# Mutating a helical minibinder against transmembrane protein 267

The binder covers a surface of hymenopteran transmembrane protein 267 that has two parts: a hydrophobic patch formed by helices, and a loop that offers both side chains for packing and backbone groups for hydrogen bonding. All structures and outcomes described here are computed predictions, untested by experiment.

Target sequence: MFFGRKEVFLRIVLTGAIGICSFIGDQGLKHGKTAMSRAIFDNVTHAIVGGLTWAVILNLSKKPLIQNFSSIFLCFSLSSFIDIDHFIAAGSWKLSDATHLEKRPFFHCTTIPITLWLMLNFYSSVFNHPKFSYYSWIILASFLSHHIRDGTRRGLWFCPIGSTQPIPYYLYLSMSMILPHVLQWLMIPSMHEYKSSDNETLIDIV

Starting binder, 80 residues: DLAAHLSVAAKIFAELFRLQMAQFKKVEEIVKKEREEGGDDDEEEIKRIEHELWQAAWYQTLKDFLSGEGGALLQEAADW

Folding the sequences together gives this model.
């Protein structure tokens, strides 16, 4: 029996698009002729994958994509924005300085979005501010999609503990496609718990 | 319920972490042995071998997880 056959088809298409867009962006990064071209392919790929990740989450949550486009755009934008820490760490707006850093910049530590997610969800629950929980999931999705993609080259950095070794390429693609499904599964209890305390607002946000 | 989902997620993470560390420990021993037997002029070959071993370790971690307690943990997660 098919429940929302168009929704399932869209889910498969969007999930596959994460893998395809990642691969295409990685080819652009690999074959780029200039540092600028490689940086653009890398950053645009992060943005597209971030947006697609949230789009899959919305589809899984039975939310319409068009009416929720602002949250997709936010996740798209945040995933792109993470790389600005290269320029902050370099103290320069020159691309050559930003790409020759000795240490990974601050926003590339995976511990940070996880900690922020925990803190925002705790604050949202204690003080009944559901928007903080909503944004915490967008932050987590954008940062994790970005970090997984970077992880194939440099591993996942869990400061202050350490870094993993680079993720195998095809495993990284699989992890990127699976990520929105895992996040949405984790979101289900937050949706139910919040709904019990404030029935109308949380459904529309998540 | 949120606690139950987080508990299952924490168990999955902990088991994957345990298995991953066991695999990386094996890789470190193999690379150490290769460096002791090879010498400095084999450095590029040792780096290639190390890279392949690290990639295989990621996949072996997943295989061990699914064939062990990880399968039961995933089923528990699916039942929620």
């Amino acid at each position: 029996m098919f429940f929302g056959r168009k929704e399932v088809f869209l889910r498969i298409v969007l999930t596959g698009a994460i893998g395809i867009c990642s691969f295409i962006g990685d080819q652009g990064l690999k074959h780029g002729k200039t540092a600028m071209s490689r940086a653009i392919f890398d950053n645009v790929t992060h943005a597209i994958v971030g947006g697609l990740t949230w789009a899959v989450i919305l589809n899984l949550s039975k939310k319409p994509l068009i009416q929720n486009f602002s949250s997709i755009f936010l996740c798209f934008s945040l995933s792109s924005f993470i790389d600005i820490d290269h320029f902050i760490a370099a103290g320069s707006w020159k691309l050559s300085d930003a790409t020759h850093l000795e240490k990974r910049p601050f926003f590339h530590c995976t511990t940070i979005p996880i900690t922020l997610w925990l803190m925002l969800n705790f604050y949202s629950s204690v003080f009944n501010h559901p928007k903080f929980s909503y944004y915490s999931w967008i932050i987590l999705a954008s940062f994790l999609s970005h970090h997984i993609r970077d992880g194939t080259r440099r591993g996942l950095w869990f400061c202050p503990i350490g870094s993993t070794q680079p993720i195998p390429y095809y495993l990284y693609l699989s992890m990127s496609m699976i990520l929105p499904h895992v996040l949405q599964w984790l979101m289900i209890p937050s949706m139910h718990e919040y709904k019990s305390s404030d029935n109308e607002t949380l459904i529309d946000i998540v | 319920d949120l606690a139950a989902h987080l508990s299952v997620a924490a168990k999955i993470f902990a088991e994957l972490f345990r298995l991953q560390m066991a695999q990386f420990k094996k890789v470190e021993e193999i690379v150490k042995k290769e460096r002791e037997e090879g010498g400095d002029d084999d450095e590029e070959e040792i780096k290639r071998i190390e890279h392949e071993l690290w990639q295989a370790a990621w996949y072996q971690t997943l295989k061990d997880f699914l064939s062990g307690e990880g399968g039961a943990l995933l089923q528990e997660a699916a039942d929620w």

At the start, the binder's first helix and C-terminal end meet the helical patch at target Trp117, Trp185 and Pro189. Its second helix lies along the loop, from target Thr164 to Leu171 just beyond it. Throughout, residues numbered up to 80 belong to the binder, and those above 100 to the target. Each variant is built from and compared with the reference, the best design so far.

## Leu2→Phe/Trp54→Tyr

Binder Leu2, in the first helix, rests on target Pro189, and Trp54, in the second, lies against target Gln165. The variant is predicted to bind the target better and becomes the reference. Phe2 keeps Pro189 and also reaches Trp117 and Trp137, while Tyr54 stays on Gln165. Added aromatic packing may help, as may a better fit at position 54, but the paired change cannot separate them.

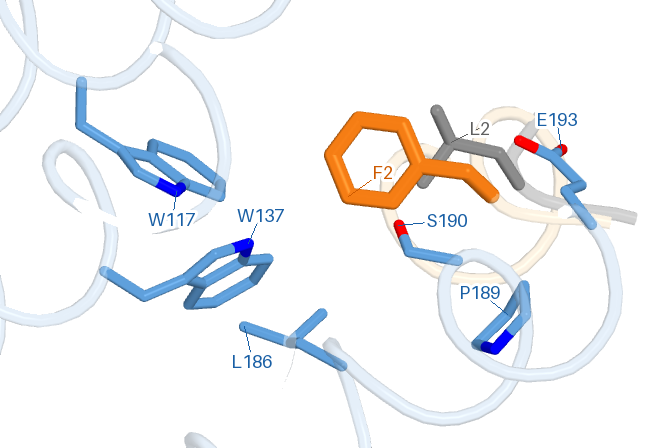
Leu2→Phe, with the old side chain gray, the new one orange, and target residues including Trp117, Trp137 and Pro189 blue. The close-ups each come from a single predicted structure, whose polar contacts are dashed; the text goes by what most predictions agree on, which may be fewer bonds.

## Asp1→Trp

Asp1, at the binder's N-terminus, only grazes target Pro189. With tryptophan there, the predicted grip on the target loosens, and the mutation is dropped. The variant cannot be placed on the target with confidence, so no contacts are available to explain the loss.

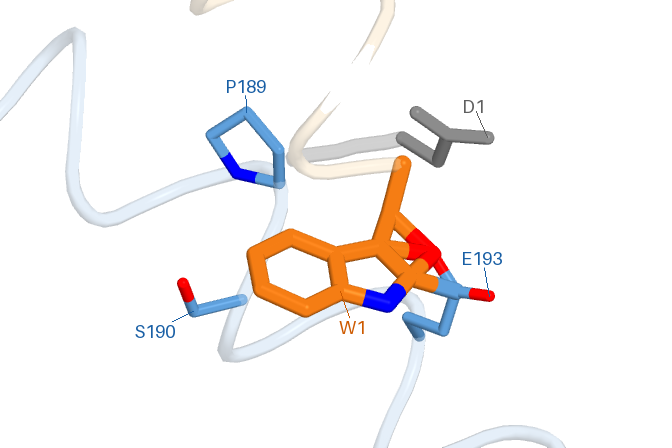
Asp1→Trp beside target Pro189, Ser190 and Glu193.

## Phe2→Trp/Ala77→Ile

Binder Phe2 touches target Trp117, Trp137 and Pro189. Ala77, in the third helix, lies against target Trp185 and hydrogen-bonds to it through the binder backbone. The pair leaves predicted binding about where it is, and the reference stands. Trp2 shifts to Asn121, Pro189 and Ser190 and hydrogen-bonds to the backbone of Leu186. Ile77 keeps the packing on Trp185 but loses the hydrogen bond. Gains and losses may cancel, or both mutations may be neutral.

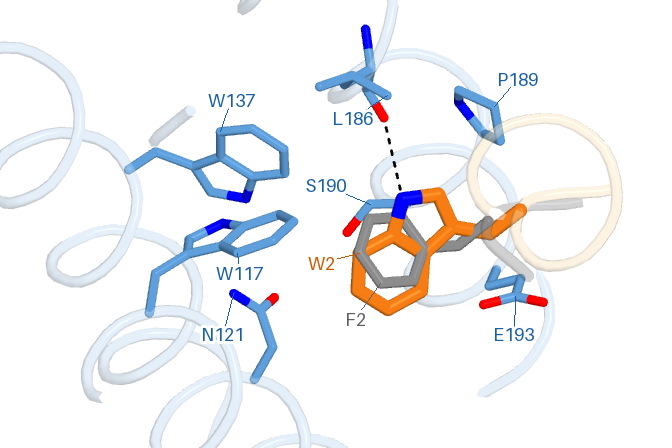
Phe2→Trp among target Trp117, Asn121, Trp137, Leu186, Pro189 and Ser190.

## His5→Trp

Binder His5, in the first helix, sits against target Trp185 and Pro189 and hydrogen-bonds to the Trp185 backbone. The mutation undermines the modelled interaction, so histidine stays. Trp5 adds Leu186 but gives up the hydrogen bond. Binder Phe2 also loses Trp117 and Trp137, and Leu6 loses Trp117, although Gln55 gains a hydrogen bond to the backbone of target Pro166. The larger ring probably displaces its neighbours from the patch.

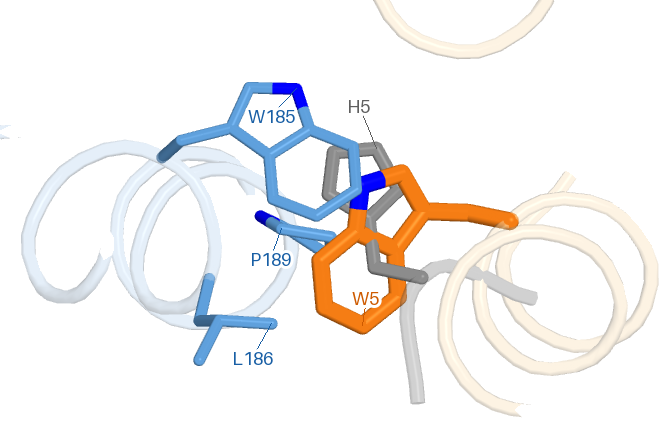
His5→Trp with target Trp185, Leu186 and Pro189.

## Leu6→Phe/Ala9→Val

Further along the first helix, Leu6 contacts target Trp117, and Ala9 just brushes target Leu186. When both are enlarged, predicted affinity falls, and neither mutation is kept. No reliable bound arrangement emerges. Crowding is plausible, and β-branched valine suits a helix less well than alanine, but either mutation could be responsible.

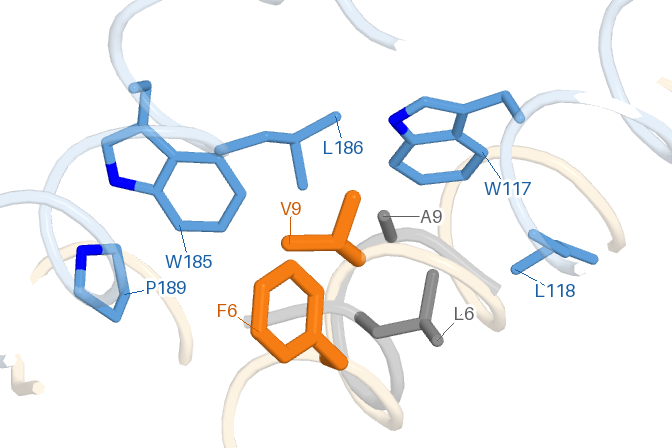
Leu6→Phe/Ala9→Val, laid onto the reference pose, near target Trp117, Leu118, Trp185 and Leu186.

## Trp58→Leu

Binder Trp58, in the second helix, lies against target Thr164, Pro166, Ile167, Pro168 and Leu171, and hydrogen-bonds to the backbone of Gln165 and Pro166. For the binder carrying leucine, computed association is strongly disfavored relative to the reference, and Trp58 stays. The variant's placement is uncertain. Leucine has neither the broad face of an indole ring nor its NH donor, so hydrophobicity alone seems insufficient here.

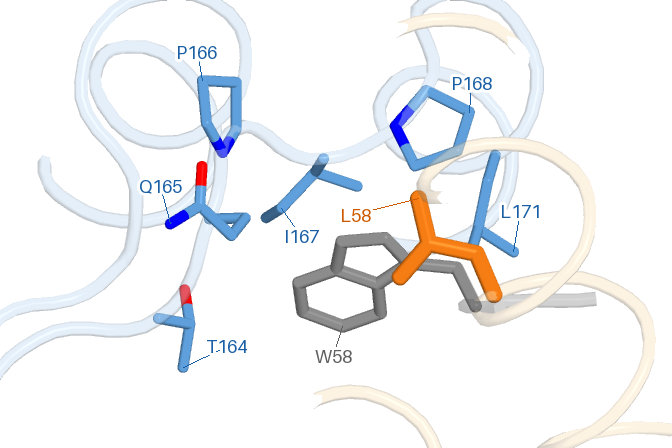
Trp58→Leu, laid onto the reference pose, beside target Thr164 to Pro168 and Leu171.

## Phe2→Arg

This mutation puts a charged side chain in place of the ring that spans target Trp117, Trp137 and Pro189. The variant shows no clear predicted gain or loss, and Phe2 is retained. Arg2 keeps only Pro189. The contacts with the target tryptophans thus appear dispensable, a reason not to credit Phe2 alone for the earlier improvement.

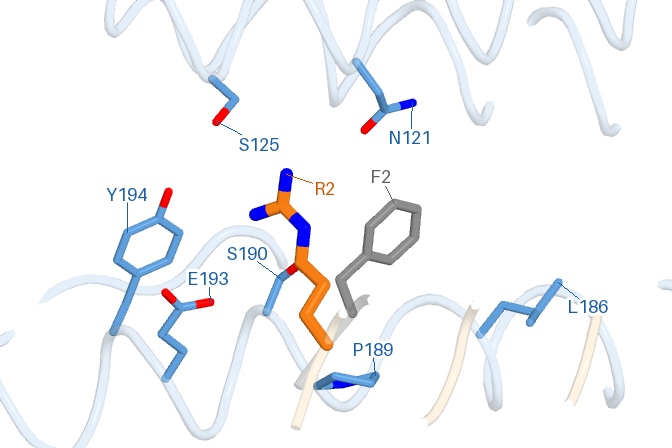
Phe2→Arg near target Asn121, Leu186, Pro189, Ser190 and Glu193.

## Phe17→Trp

Binder Phe17, in the first helix, makes no consistent contact with the target. With tryptophan, the predicted grip tightens, and this variant becomes the reference. Trp17 reaches Phe158, Ile161, Gly162 and Ser163 in the target loop, while binder Leu6 picks up Leu118. The larger ring likely bridges a gap that phenylalanine cannot, extending the interface.

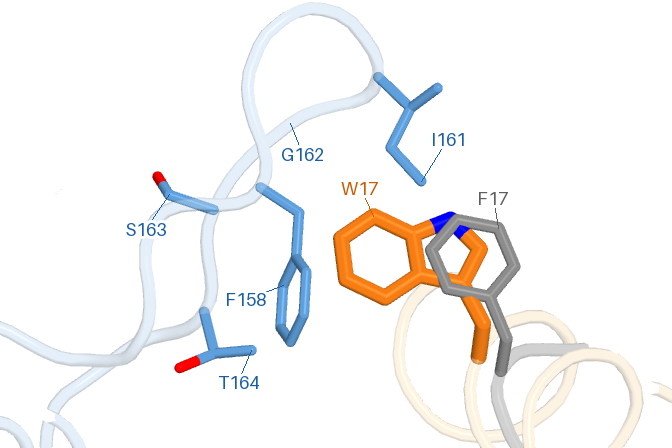
Phe17→Trp with target Phe158, Ile161, Gly162 and Ser163.

## Phe13→Trp

One helical turn away, binder Phe13 rests on target Phe158. The same substitution here does not appreciably move predicted binding and is not carried forward. Trp13 keeps Phe158 and adds Ile161. Since binder Trp17 already touches both, the extra ring area may bury little new surface.

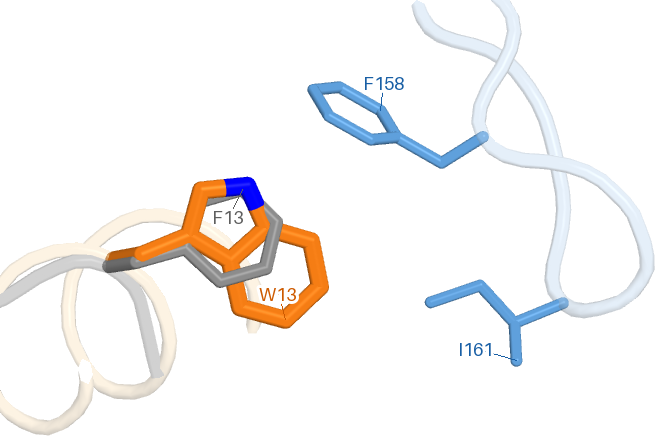
Phe13→Trp beside target Phe158 and Ile161.

## His5→Ser/Phe24→Leu

In the current reference, His5 contacts target Trp185 and Pro189, while Phe24, later in the same helix, covers target Thr164 and Gln165. Shrinking both undermines the predicted interaction, and the reference is unchanged. Ser5 only skims the patch, Leu24 loses Thr164, and binder Val8 leaves Trp185, although Phe2 gains contact around Pro189 and Ser190. Thinner packing at either mutated site could account for the loss.

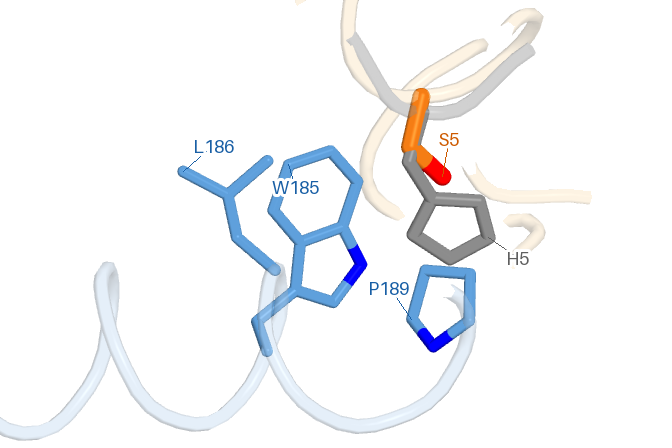
His5→Ser with target Trp185, Leu186 and Pro189.

## Trp80→Leu

Trp80, the binder's last residue, lies against target Trp185. When leucine takes its place, predicted affinity rises sharply, and the variant becomes the reference. Leu80 touches the same Trp185, so the contacts do not explain the gain. A smaller aliphatic side chain may simply settle more easily against the target's ring.

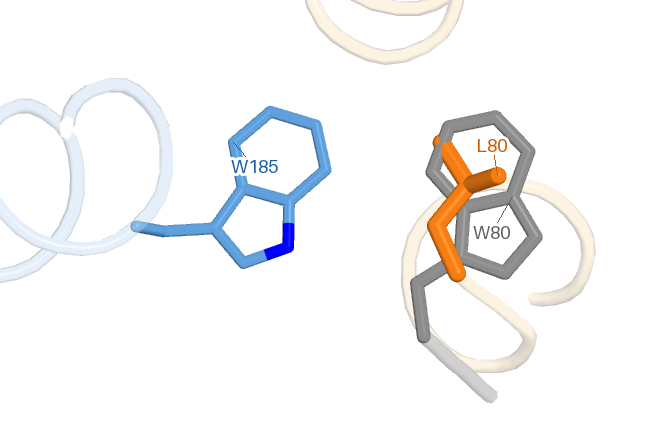
Trp80→Leu beside target Trp185.

## Gln55→Met/Trp58→Ser

Binder Gln55 touches target Pro168, and Trp58 both packs along the loop and hydrogen-bonds to its backbone. For the binder carrying this pair, modelled association is heavily disfavored, and both mutations are discarded. Met55 keeps Pro168, but Ser58 retains only that proline and none of the hydrogen bonding. Binder Leu62 also loses Leu171. Given the result for Trp58→Leu, the missing indole is the likely cause, though Met55 is not tested alone.

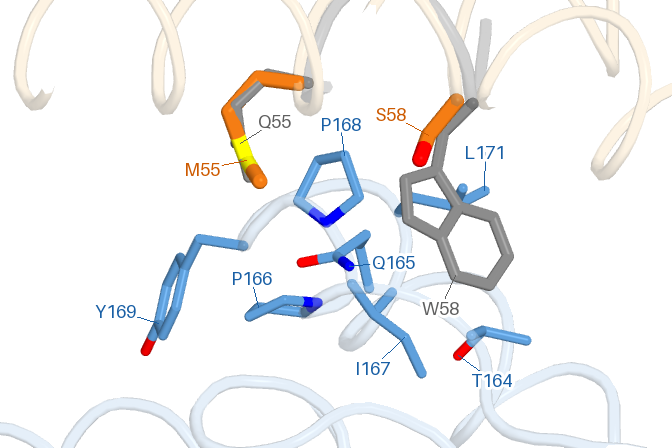
Gln55→Met/Trp58→Ser along target Thr164 to Tyr169 and Leu171.

## Phe2→Trp/His5→Ile

Binder Phe2 contacts target Trp117, Trp137 and Pro189, and His5 now contacts Trp185, Leu186 and Pro189. The variant is predicted to bind far worse and is dropped. Trp2 loses Pro189, Ile5 loses Leu186, and binder Leu80 comes off Trp185, while Phe13 gains Ile161. Because Trp2 is tolerated in an earlier pairing and every variant replacing His5 fares worse, suspicion falls on Ile5, although the combination may matter.

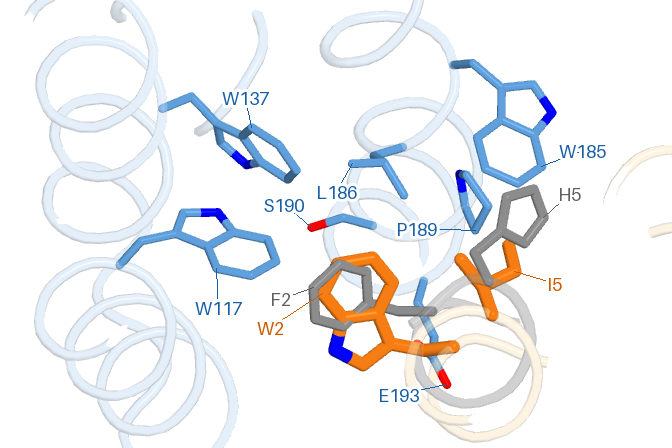
Phe2→Trp/His5→Ile among target Trp117, Trp137, Trp185, Leu186 and Pro189.

## Ala4→Leu/Tyr54→Arg

Binder Ala4, in the first helix, has no lasting target contact, and Tyr54 lies on target Gln165. The predicted grip of this variant loosens, so the reference stands. Leu4 still finds no steady partner. Arg54 hydrogen-bonds to Gln165 and packs against it and Pro166, while binder Gln20 gains Thr164 and a hydrogen bond to the Gln165 backbone. These additions do not explain the loss: more contacts need not mean a better design.

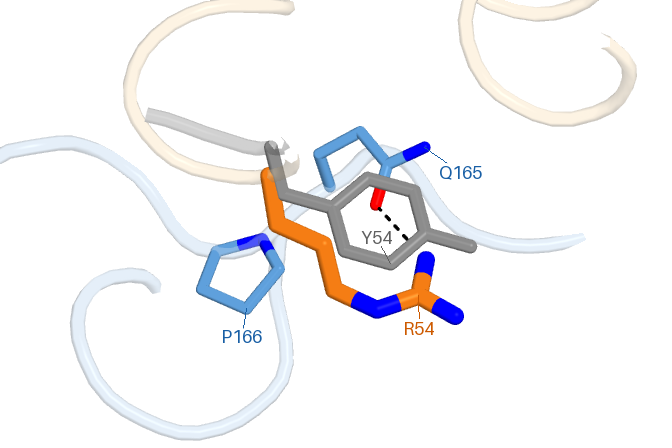
Tyr54→Arg with target Gln165 and Pro166.

## Asp1→Glu/Tyr54→Phe

Both mutations are conservative, lengthening the acidic side chain that grazes target Pro189 and removing the hydroxyl from the ring on target Gln165. Together they impair predicted binding and are not kept. Glu1 and Phe54 have the same partners as before, leaving the cause unclear. The tyrosine hydroxyl may suit the polar surroundings of Gln165, but an effect of Glu1 cannot be excluded.

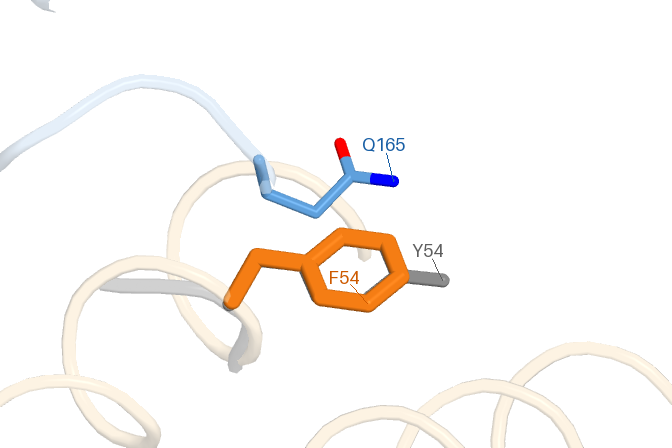
Tyr54→Phe beside target Gln165.

## Leu6→Trp

Binder Leu6 fits against target Trp117 and Leu118. Tryptophan severely undermines the computed interaction, and leucine stays. Trp6 keeps Trp117 but loses Leu118, and binder Phe2 loses Trp137. Together with Leu6→Phe/Ala9→Val, this suggests that the site has too little room for an aromatic ring.

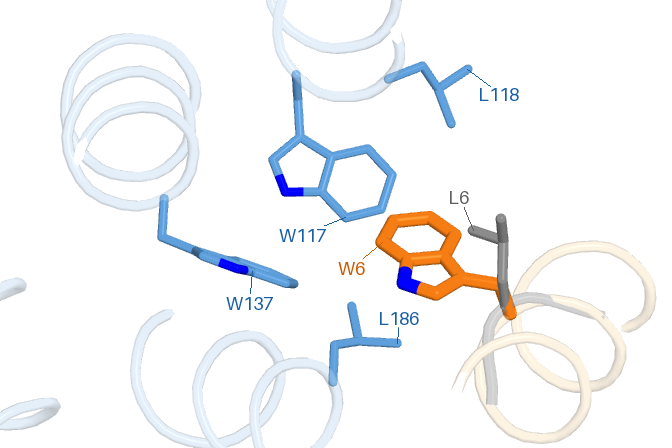
Leu6→Trp among target Trp117, Leu118, Trp137 and Leu186.

## The final design: Leu2→Phe/Phe17→Trp/Trp54→Tyr/Trp80→Leu

The best design overall is the reference established by Trp80→Leu. It is predicted to bind far better than the starting binder, and its interface is modelled with confidence.

Final binder: DFAAHLSVAAKIFAELWRLQMAQFKKVEEIVKKEREEGGDDDEEEIKRIEHELYQAAWYQTLKDFLSGEGGALLQEAADL

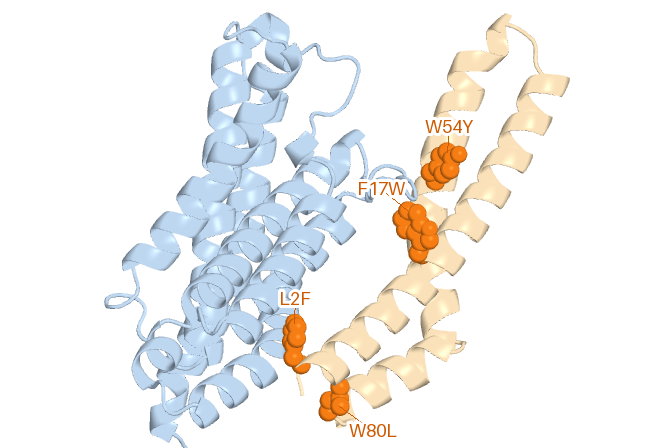
The whole final complex, with the target pale blue, the binder pale orange, and side chains that differ from the start as orange spheres.

## What the target wants from a binder

Along the target loop, the predictions favor tryptophan at binder position 58, where it combines broad packing with backbone hydrogen bonds, and at position 17, where it reaches Phe158 and Ile161 to Ser163. Tyr54 and Phe24 near target Gln165 also appear preferable, though the evidence comes only from paired mutations.

On the helical patch, the predictions favor moderate size: histidine at position 5 against Trp185 and Pro189, leucine at 6 against Trp117 and Leu118, and leucine rather than tryptophan at 80 against Trp185. Position 2 is permissive, accepting phenylalanine or arginine, and on the loop side position 13 takes phenylalanine or tryptophan.

The changes to avoid are replacing Trp58 with a smaller residue, exchanging His5, and putting a bulky ring at position 1 or 6. Overall, the predictions favor large aromatic side chains along the loop and more compact ones against the target's helices.